Target: a response regulator receiver domain-containing protein from Acidobacteriota.

Target sequence: MSEIAATAPSKPRVLVADDEQVIANTLAIILNQAGFEARAVYSGEKAIECLDSFQPNMLISDVIMTGMTGIEAAIATRAKMPNCKILLFSGQAATADLLEKARALGHEFEILAKPVHPTDLLAKLRS

Starting antibody Fv, with heavy (HC) and light (LC) chains each numbered sequentially: VH: EVQLVQSGAEVKKPGESLKISCKGSGYDFIRYYIGWVRQMPGKGLEWMGIISQNVSLIRYSPSFQGQVTISADKSITTAYLQWSSLKASDTAMYYCARLEVFFDLYYDYWGQGTLVTVSS VL: DIVMTQTPLSSPVTLGQPASISCRSSQSLLAPTGNNYLSWLQQRPGQPPRLLIYKASNRFSGVPDRFSGSGAGTDFTLKISRVEAEDVGVYYCMQLFQAPFTFGGGTKVEIK

Predicted starting complex, target first:
Amino acid sequence: MSEIAATAPSKPRVLVADDEQVIANTLAIILNQAGFEARAVYSGEKAIECLDSFQPNMLISDVIMTGMTGIEAAIATRAKMPNCKILLFSGQAATADLLEKARALGHEFEILAKPVHPTDLLAKLRS
Amino acid sequence: EVQLVQSGAEVKKPGESLKISCKGSGYDFIRYYIGWVRQMPGKGLEWMGIISQNVSLIRYSPSFQGQVTISADKSITTAYLQWSSLKASDTAMYYCARLEVFFDLYYDYWGQGTLVTVSS
Amino acid sequence: DIVMTQTPLSSPVTLGQPASISCRSSQSLLAPTGNNYLSWLQQRPGQPPRLLIYKASNRFSGVPDRFSGSGAGTDFTLKISRVEAEDVGVYYCMQLFQAPFTFGGGTKVEIK
Repeated sequence: MSEIAATAPSKPRVLVADDEQVIANTLAIILNQAGFEARAVYSGEKAIECLDSFQPNMLISDVIMTGMTGIEAAIATRAKMPNCKILLFSGQAATADLLEKARALGHEFEILAKPVHPTDLLAKLRS
Repeated sequence: EVQLVQSGAEVKKPGESLKISCKGSGYDFIRYYIGWVRQMPGKGLEWMGIISQNVSLIRYSPSFQGQVTISADKSITTAYLQWSSLKASDTAMYYCARLEVFFDLYYDYWGQGTLVTVSS
Repeated sequence: DIVMTQTPLSSPVTLGQPASISCRSSQSLLAPTGNNYLSWLQQRPGQPPRLLIYKASNRFSGVPDRFSGSGAGTDFTLKISRVEAEDVGVYYCMQLFQAPFTFGGGTKVEIK
């Protein structure tokens, strides 16, 4: 799984959304080193803009971002790409209310606690 | 001031199409869901579905899936409910309502209603 | 779908006397955070619905304190401590725990 992406997908594509650029970039580097094709974006709006061109198999996103939340980005991504695996990062207790409202509207998501440990992240993406 | 203003009453025949509107003002339209609720003459309330422009999502009650189309135009802050072919059983009052999801979860503002009468 | 059952269907009440309306859901409306997603709405004759109570017991802004909500899980109650003439109308419970959101059948409050 290494060299011919144009004729056969050799690496799962992962979109990483976090408005903290260092976090998004660091996770993308780790994922690229672990056999994924990862791209960092720094807003929920930008994540949505990338869906057509990047065609991610997976979205990982911080929940609390400036502007569009990670929950909103996840809902929009699922509506457009139902097979995209979604994983949210949460470091704030207040996100429980946001997740609860999303569940009421029929949207449940996997959550990882921040700070994100690479081993846990990779295990989630590979399961 | 938050307002939802609906289009006027309609008198139609079976088989005709119809699109009714709900214009929101006084708030950030794309940040809220708009729901549609039917009330048949002398009957209770029935949730039909919701739309969010922010997340490009439409969700229907199973009872109304395929029976109506919910849409919106954010440029004029308006949500729509549409039938391609009306039936006499579509005679009802139709309400739009704004769903608060940022601070809590409830329908806080309601339109005045649109009476749709379908008769041959 | 969550089925909402209201009782009574009609509640004729003498002015100044209390009224009590029951709502039962076919499954629990209690979320992991401890919130019960049950609203009470009032519909006066010829008017759209109006929010009274949200999350089982919280009065919405501008709602008189004679209206109170209670209950949890599957059983909920709306009380009007002293019915006034302006309270005539139909009252609905509505669950917002899980889409499709659903209403009770309504309770008509009227002055006898």

All structures and binding outcomes here are computed, and none has been checked by experiment.

## Candidate 1

The LC F97->Y change boosts predicted affinity for the target. Either ring at this CDR-L3 position rests against target R103, with a backbone hydrogen bond to the same residue. The contacts do not reveal what the added hydroxyl contributes. This becomes the current lead.

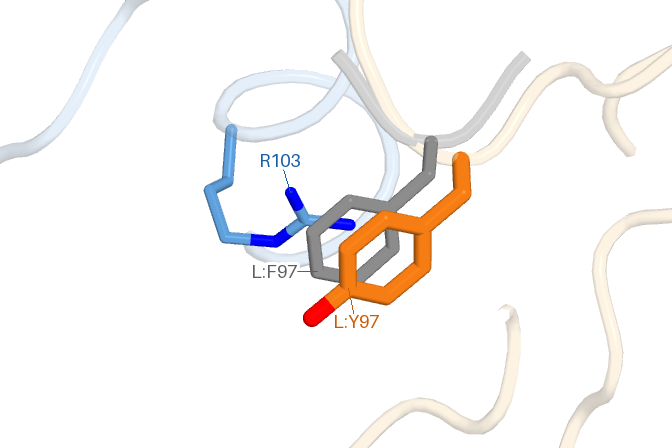
LC F97->Y beside target R103, with the old side chain gray, the new one orange and the target blue. Here and below, any dashes link polar atoms that lie close in one sampled model; the text follows the consensus of the predictions, so the two can differ.

## Candidate 2

The HC L99->F + LC L30->V variant's affinity is estimated to be far lower than the current lead's. HC L99 only grazes target L105, and LC L30 has no stable target contact. The variant cannot be placed reliably, perhaps because one or both leucines support loop shape.

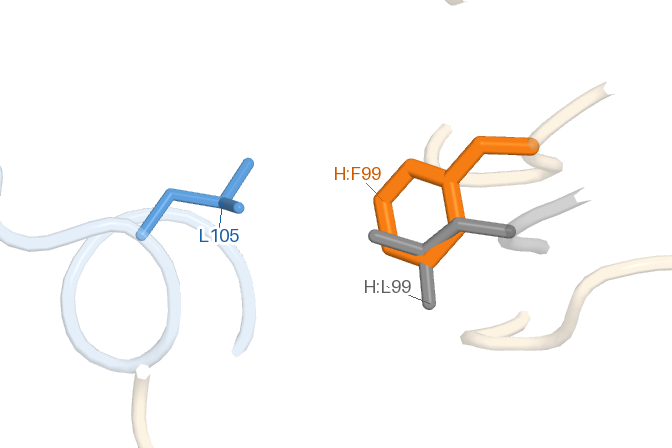
HC L99->F near target L105.

## Candidate 3

With LC Y97->W + LC A99->W, binding is expected to decrease sharply relative to the current lead. The original residues make backbone hydrogen bonds to target R103 and A104, respectively. Bulky indoles may crowd CDR-L3, though no dependable structure emerges to show this.

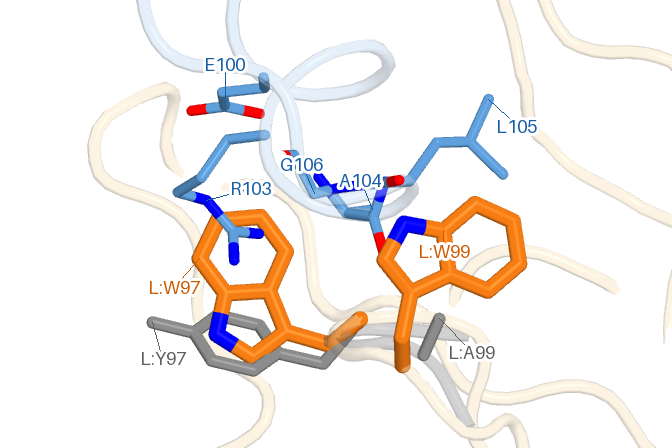
LC Y97->W + LC A99->W, overlaid on the earlier pose, near target R103, A104 and L105.

## Candidate 4

Per the model, HC R31->T + HC Y33->F probably impairs recognition severely. In the current lead's CDR-H1, R31 skims target G67, M68 and E72, while Y33 leans on target L105. The variant's binding position is uncertain, and this pairing cannot separate the changes.

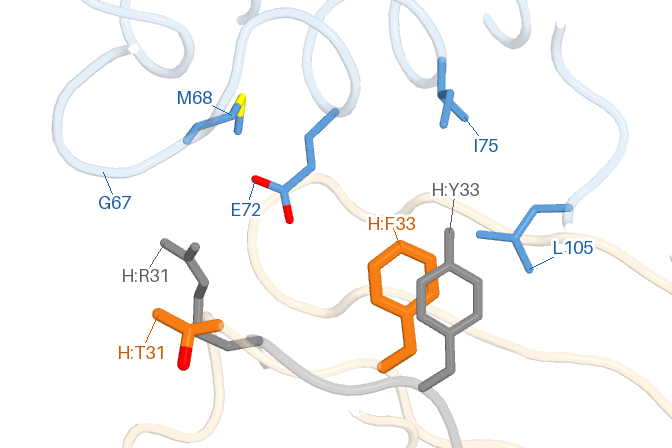
HC R31->T + HC Y33->F with target G67, M68, E72 and L105.

## Candidate 5

The LC A99->V variant is predicted to bind about as strongly as the current lead. Valine keeps the main-chain hydrogen bond with target A104 and reaches target L105, while HC L105 settles against target K101. The extra packing brings no clear benefit, so the current lead stands.

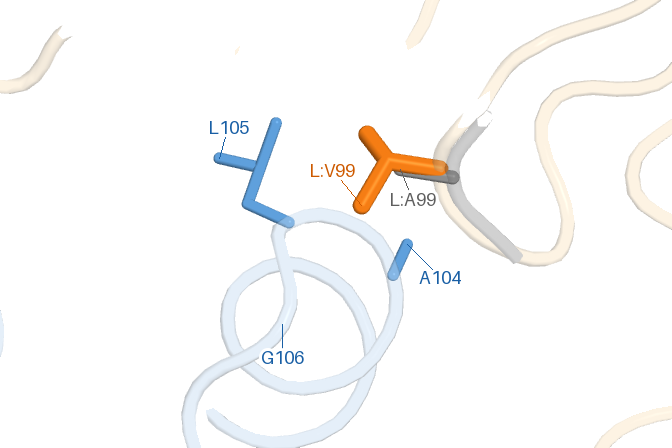
LC A99->V beside target A104, L105 and G106.

## Candidate 6

If you make HC F102->R, predicted binding goes up. This CDR-H3 position keeps its backbone hydrogen bond to target K101. HC L105 gains packing against that lysine, but does so without benefit in candidate 5. Arginine's charge may suit nearby target E72, although no salt bridge appears here. The change joins LC Y97 in the current lead.

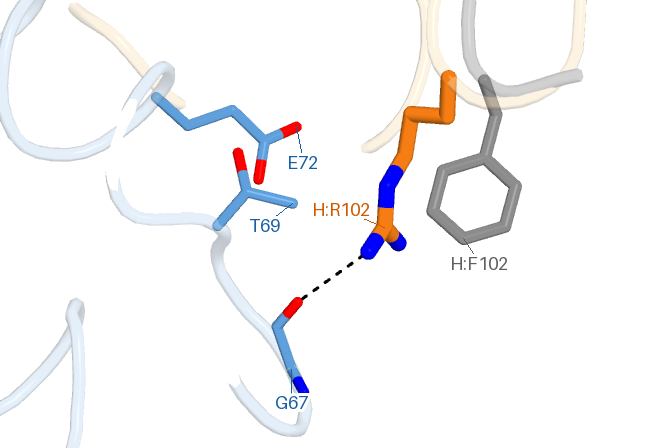
HC F102->R near target G67, T69 and E72.

## Candidate 7

The HC R59->N + LC Y97->R pair badly compromises predicted affinity, leaving no trustworthy complex. In the current lead, HC R59 lies against target L105 and hydrogen-bonds to its backbone, and LC Y97 meets target R103. Asparagine may be too short, and the new arginine may repel target R103.

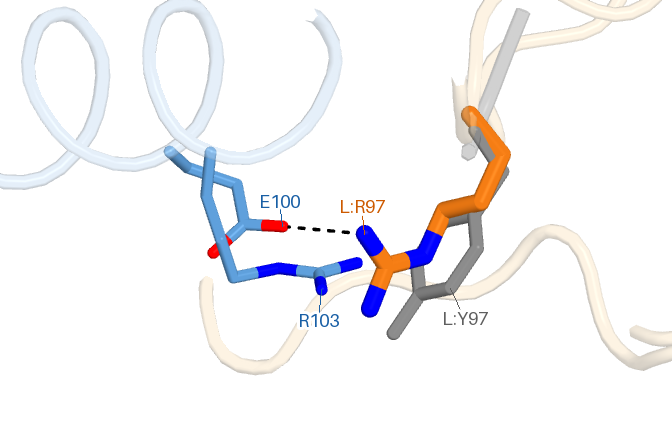
LC Y97->R near target E100 and R103.

## Candidate 8

Affinity with HC V101->L + LC Y97->L is estimated to be far below the current lead's. HC L101 fits more closely against target K101 and L105, and HC I50 also reaches the latter. LC L97, however, loses the packing and backbone hydrogen bond at target R103. That loss plausibly outweighs the gains, though neither change is isolated.

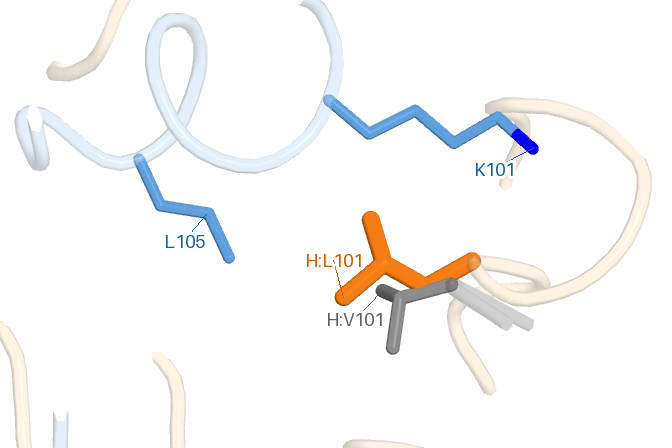
HC V101->L beside target K101 and L105.

## Candidate 9

With HC R31->T alone, binding is expected to stay about level with the current lead, which is retained. Arginine's glancing contacts with target E45, G67, M68 and E72 disappear at little cost. This suggests that candidate 4 suffers from HC Y33->F, alone or in combination.

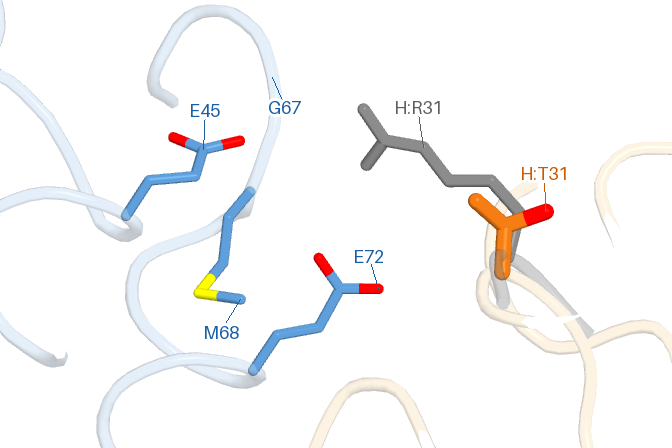
HC R31->T near target E45, G67, M68 and E72.

## Candidate 10

Per the model, LC T33->S + LC Y97->F probably impairs recognition. Serine preserves the CDR-L1 hydrogen bonds to target E100 but, lacking threonine's methyl, loses packing against target A96 and E100. LC F97 still holds target R103, yet reverses candidate 1, so both changes may contribute. Meanwhile, the backbone bond to target K101 passes from HC R102 to HC F103, and HC R102 meets target E72.

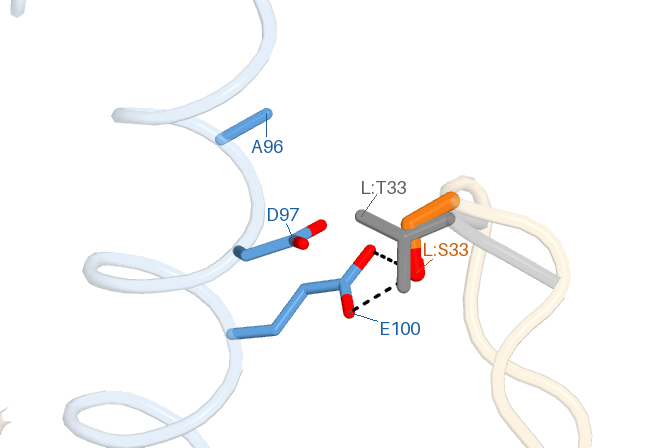
LC T33->S beside target A96, D97 and E100.

## Candidate 11

The HC R102->F + HC F103->P variant is predicted to bind far less strongly than the current lead. Beforehand, HC R102 has a backbone hydrogen bond to target K101, which HC F103 merely brushes. Afterward, no convincing pose emerges. Besides the reversal of candidate 6, proline removes a backbone NH and may distort CDR-H3.

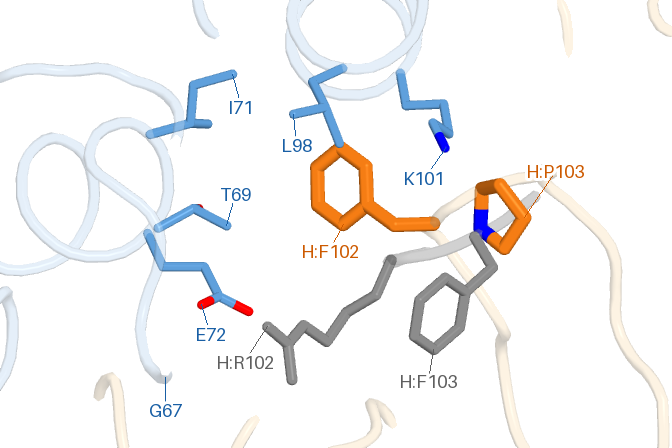
HC R102->F + HC F103->P, overlaid on the earlier pose, near target E72, L98 and K101.

## Candidate 12

If you make HC D104->W, computed binding goes down. Both residues make only marginal contact with target K101, and HC F103 gains a backbone hydrogen bond to it, so contacts do not explain the drop. Losing a negative charge near that lysine may matter.

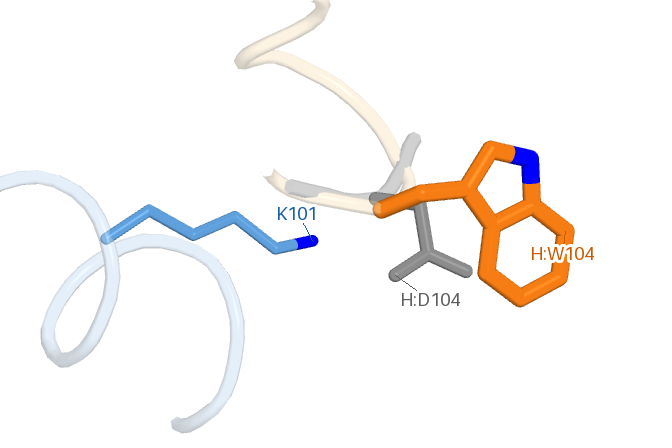
HC D104->W near target K101.

## Candidate 13

The HC V101->S + LC Q98->K pair largely spares predicted affinity. Both positions remain peripheral, the first near target K101 and L105, the second near target A104. A faint contact with target R103 disappears, as does HC L105's packing against target K101, apparently at little cost. Neither change is kept.

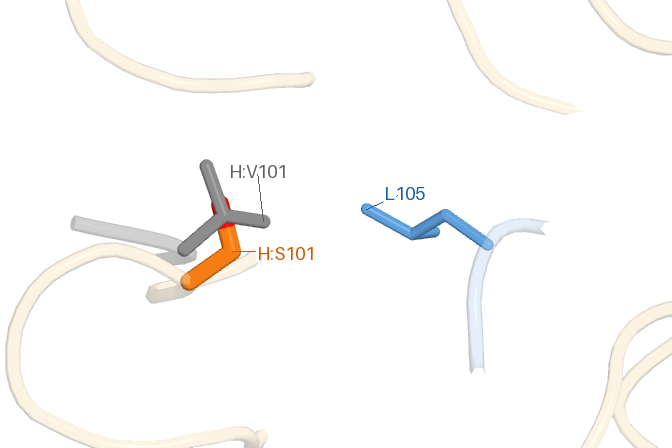
HC V101->S near target L105.

## Candidate 14

The HC V55->A variant's affinity is estimated to be lower than the current lead's. This CDR-H2 valine nestles against target E72, I75 and A76 on a helix. Alanine seems too small to reach them, and new packing between LC F101 and target A104 does not compensate.

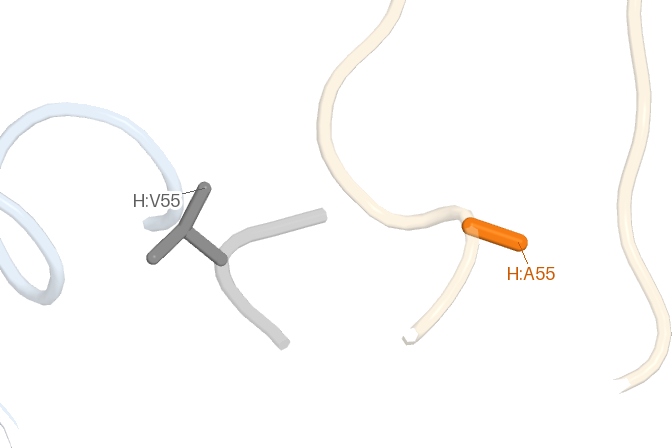
HC V55->A, with the old binder overlaid on the new pose and no target residue close enough to draw.

## Candidate 15

With HC N54->Y + LC A99->V, binding is expected to increase relative to the current lead. Where asparagine hardly reaches target M68 and E72, the larger tyrosine lies against both. LC V99 keeps the backbone bond with target A104 and adds contact with target L105, while HC R59 gains a hydrogen bond to target H107. Since the valine alone is neutral on an earlier lead, tyrosine is the likelier contributor. Both are kept.

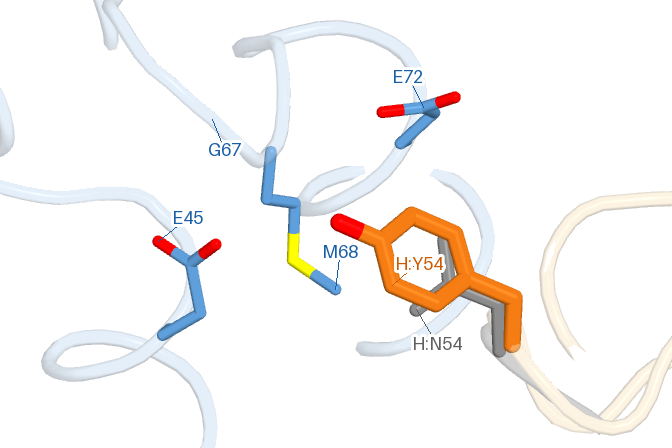
HC N54->Y beside target E45, G67, M68 and E72.

## Final design

Candidate 15 is the overall best, carrying HC N54->Y + HC F102->R + LC F97->Y + LC A99->V. It is predicted to bind far better than the start, and its confidently modeled interface includes a salt bridge from HC R102 to target E72.

Final sequence: VH: EVQLVQSGAEVKKPGESLKISCKGSGYDFIRYYIGWVRQMPGKGLEWMGIISQYVSLIRYSPSFQGQVTISADKSITTAYLQWSSLKASDTAMYYCARLEVRFDLYYDYWGQGTLVTVSS VL: DIVMTQTPLSSPVTLGQPASISCRSSQSLLAPTGNNYLSWLQQRPGQPPRLLIYKASNRFSGVPDRFSGSGAGTDFTLKISRVEAEDVGVYYCMQLYQVPFTFGGGTKVEIK

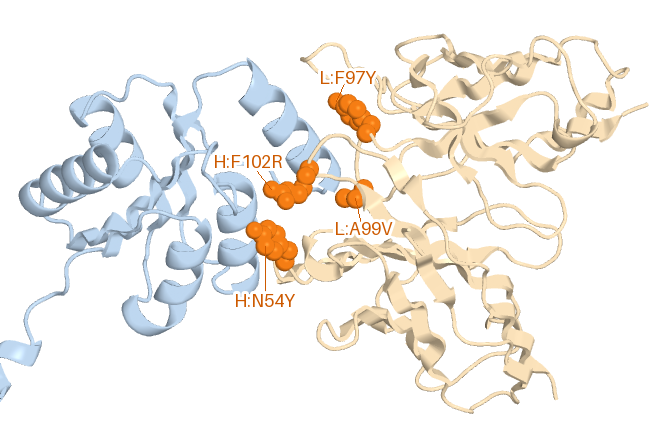
The final complex, with the target pale blue, the binder pale orange and side chains that differ from the start as orange spheres.

## What the predictions favor

Around target M68, E72 and I75, the predictions favor tyrosine at HC 54, branched hydrophobic side chains at HC 55 and 57, and arginine at HC 102. Target L105 is surrounded by aromatic and aliphatic groups, including HC Y33, LC V99 and LC F101, with the long HC R59 bonding to its backbone. Target E100 takes hydrogen bonds from polar LC T33, N35 and Y37, and target R103 is best served by tyrosine at LC 97.

HC 31, HC 101 and LC 98 appear to tolerate some variation. The predictions argue against shrinking HC V55 or replacing HC D104 with tryptophan. Less certainly, because the evidence comes from paired changes, they disfavor nonaromatic residues at LC 97, tryptophans in CDR-L3, proline at HC 103, and trimming HC Y33, HC R59 or LC T33.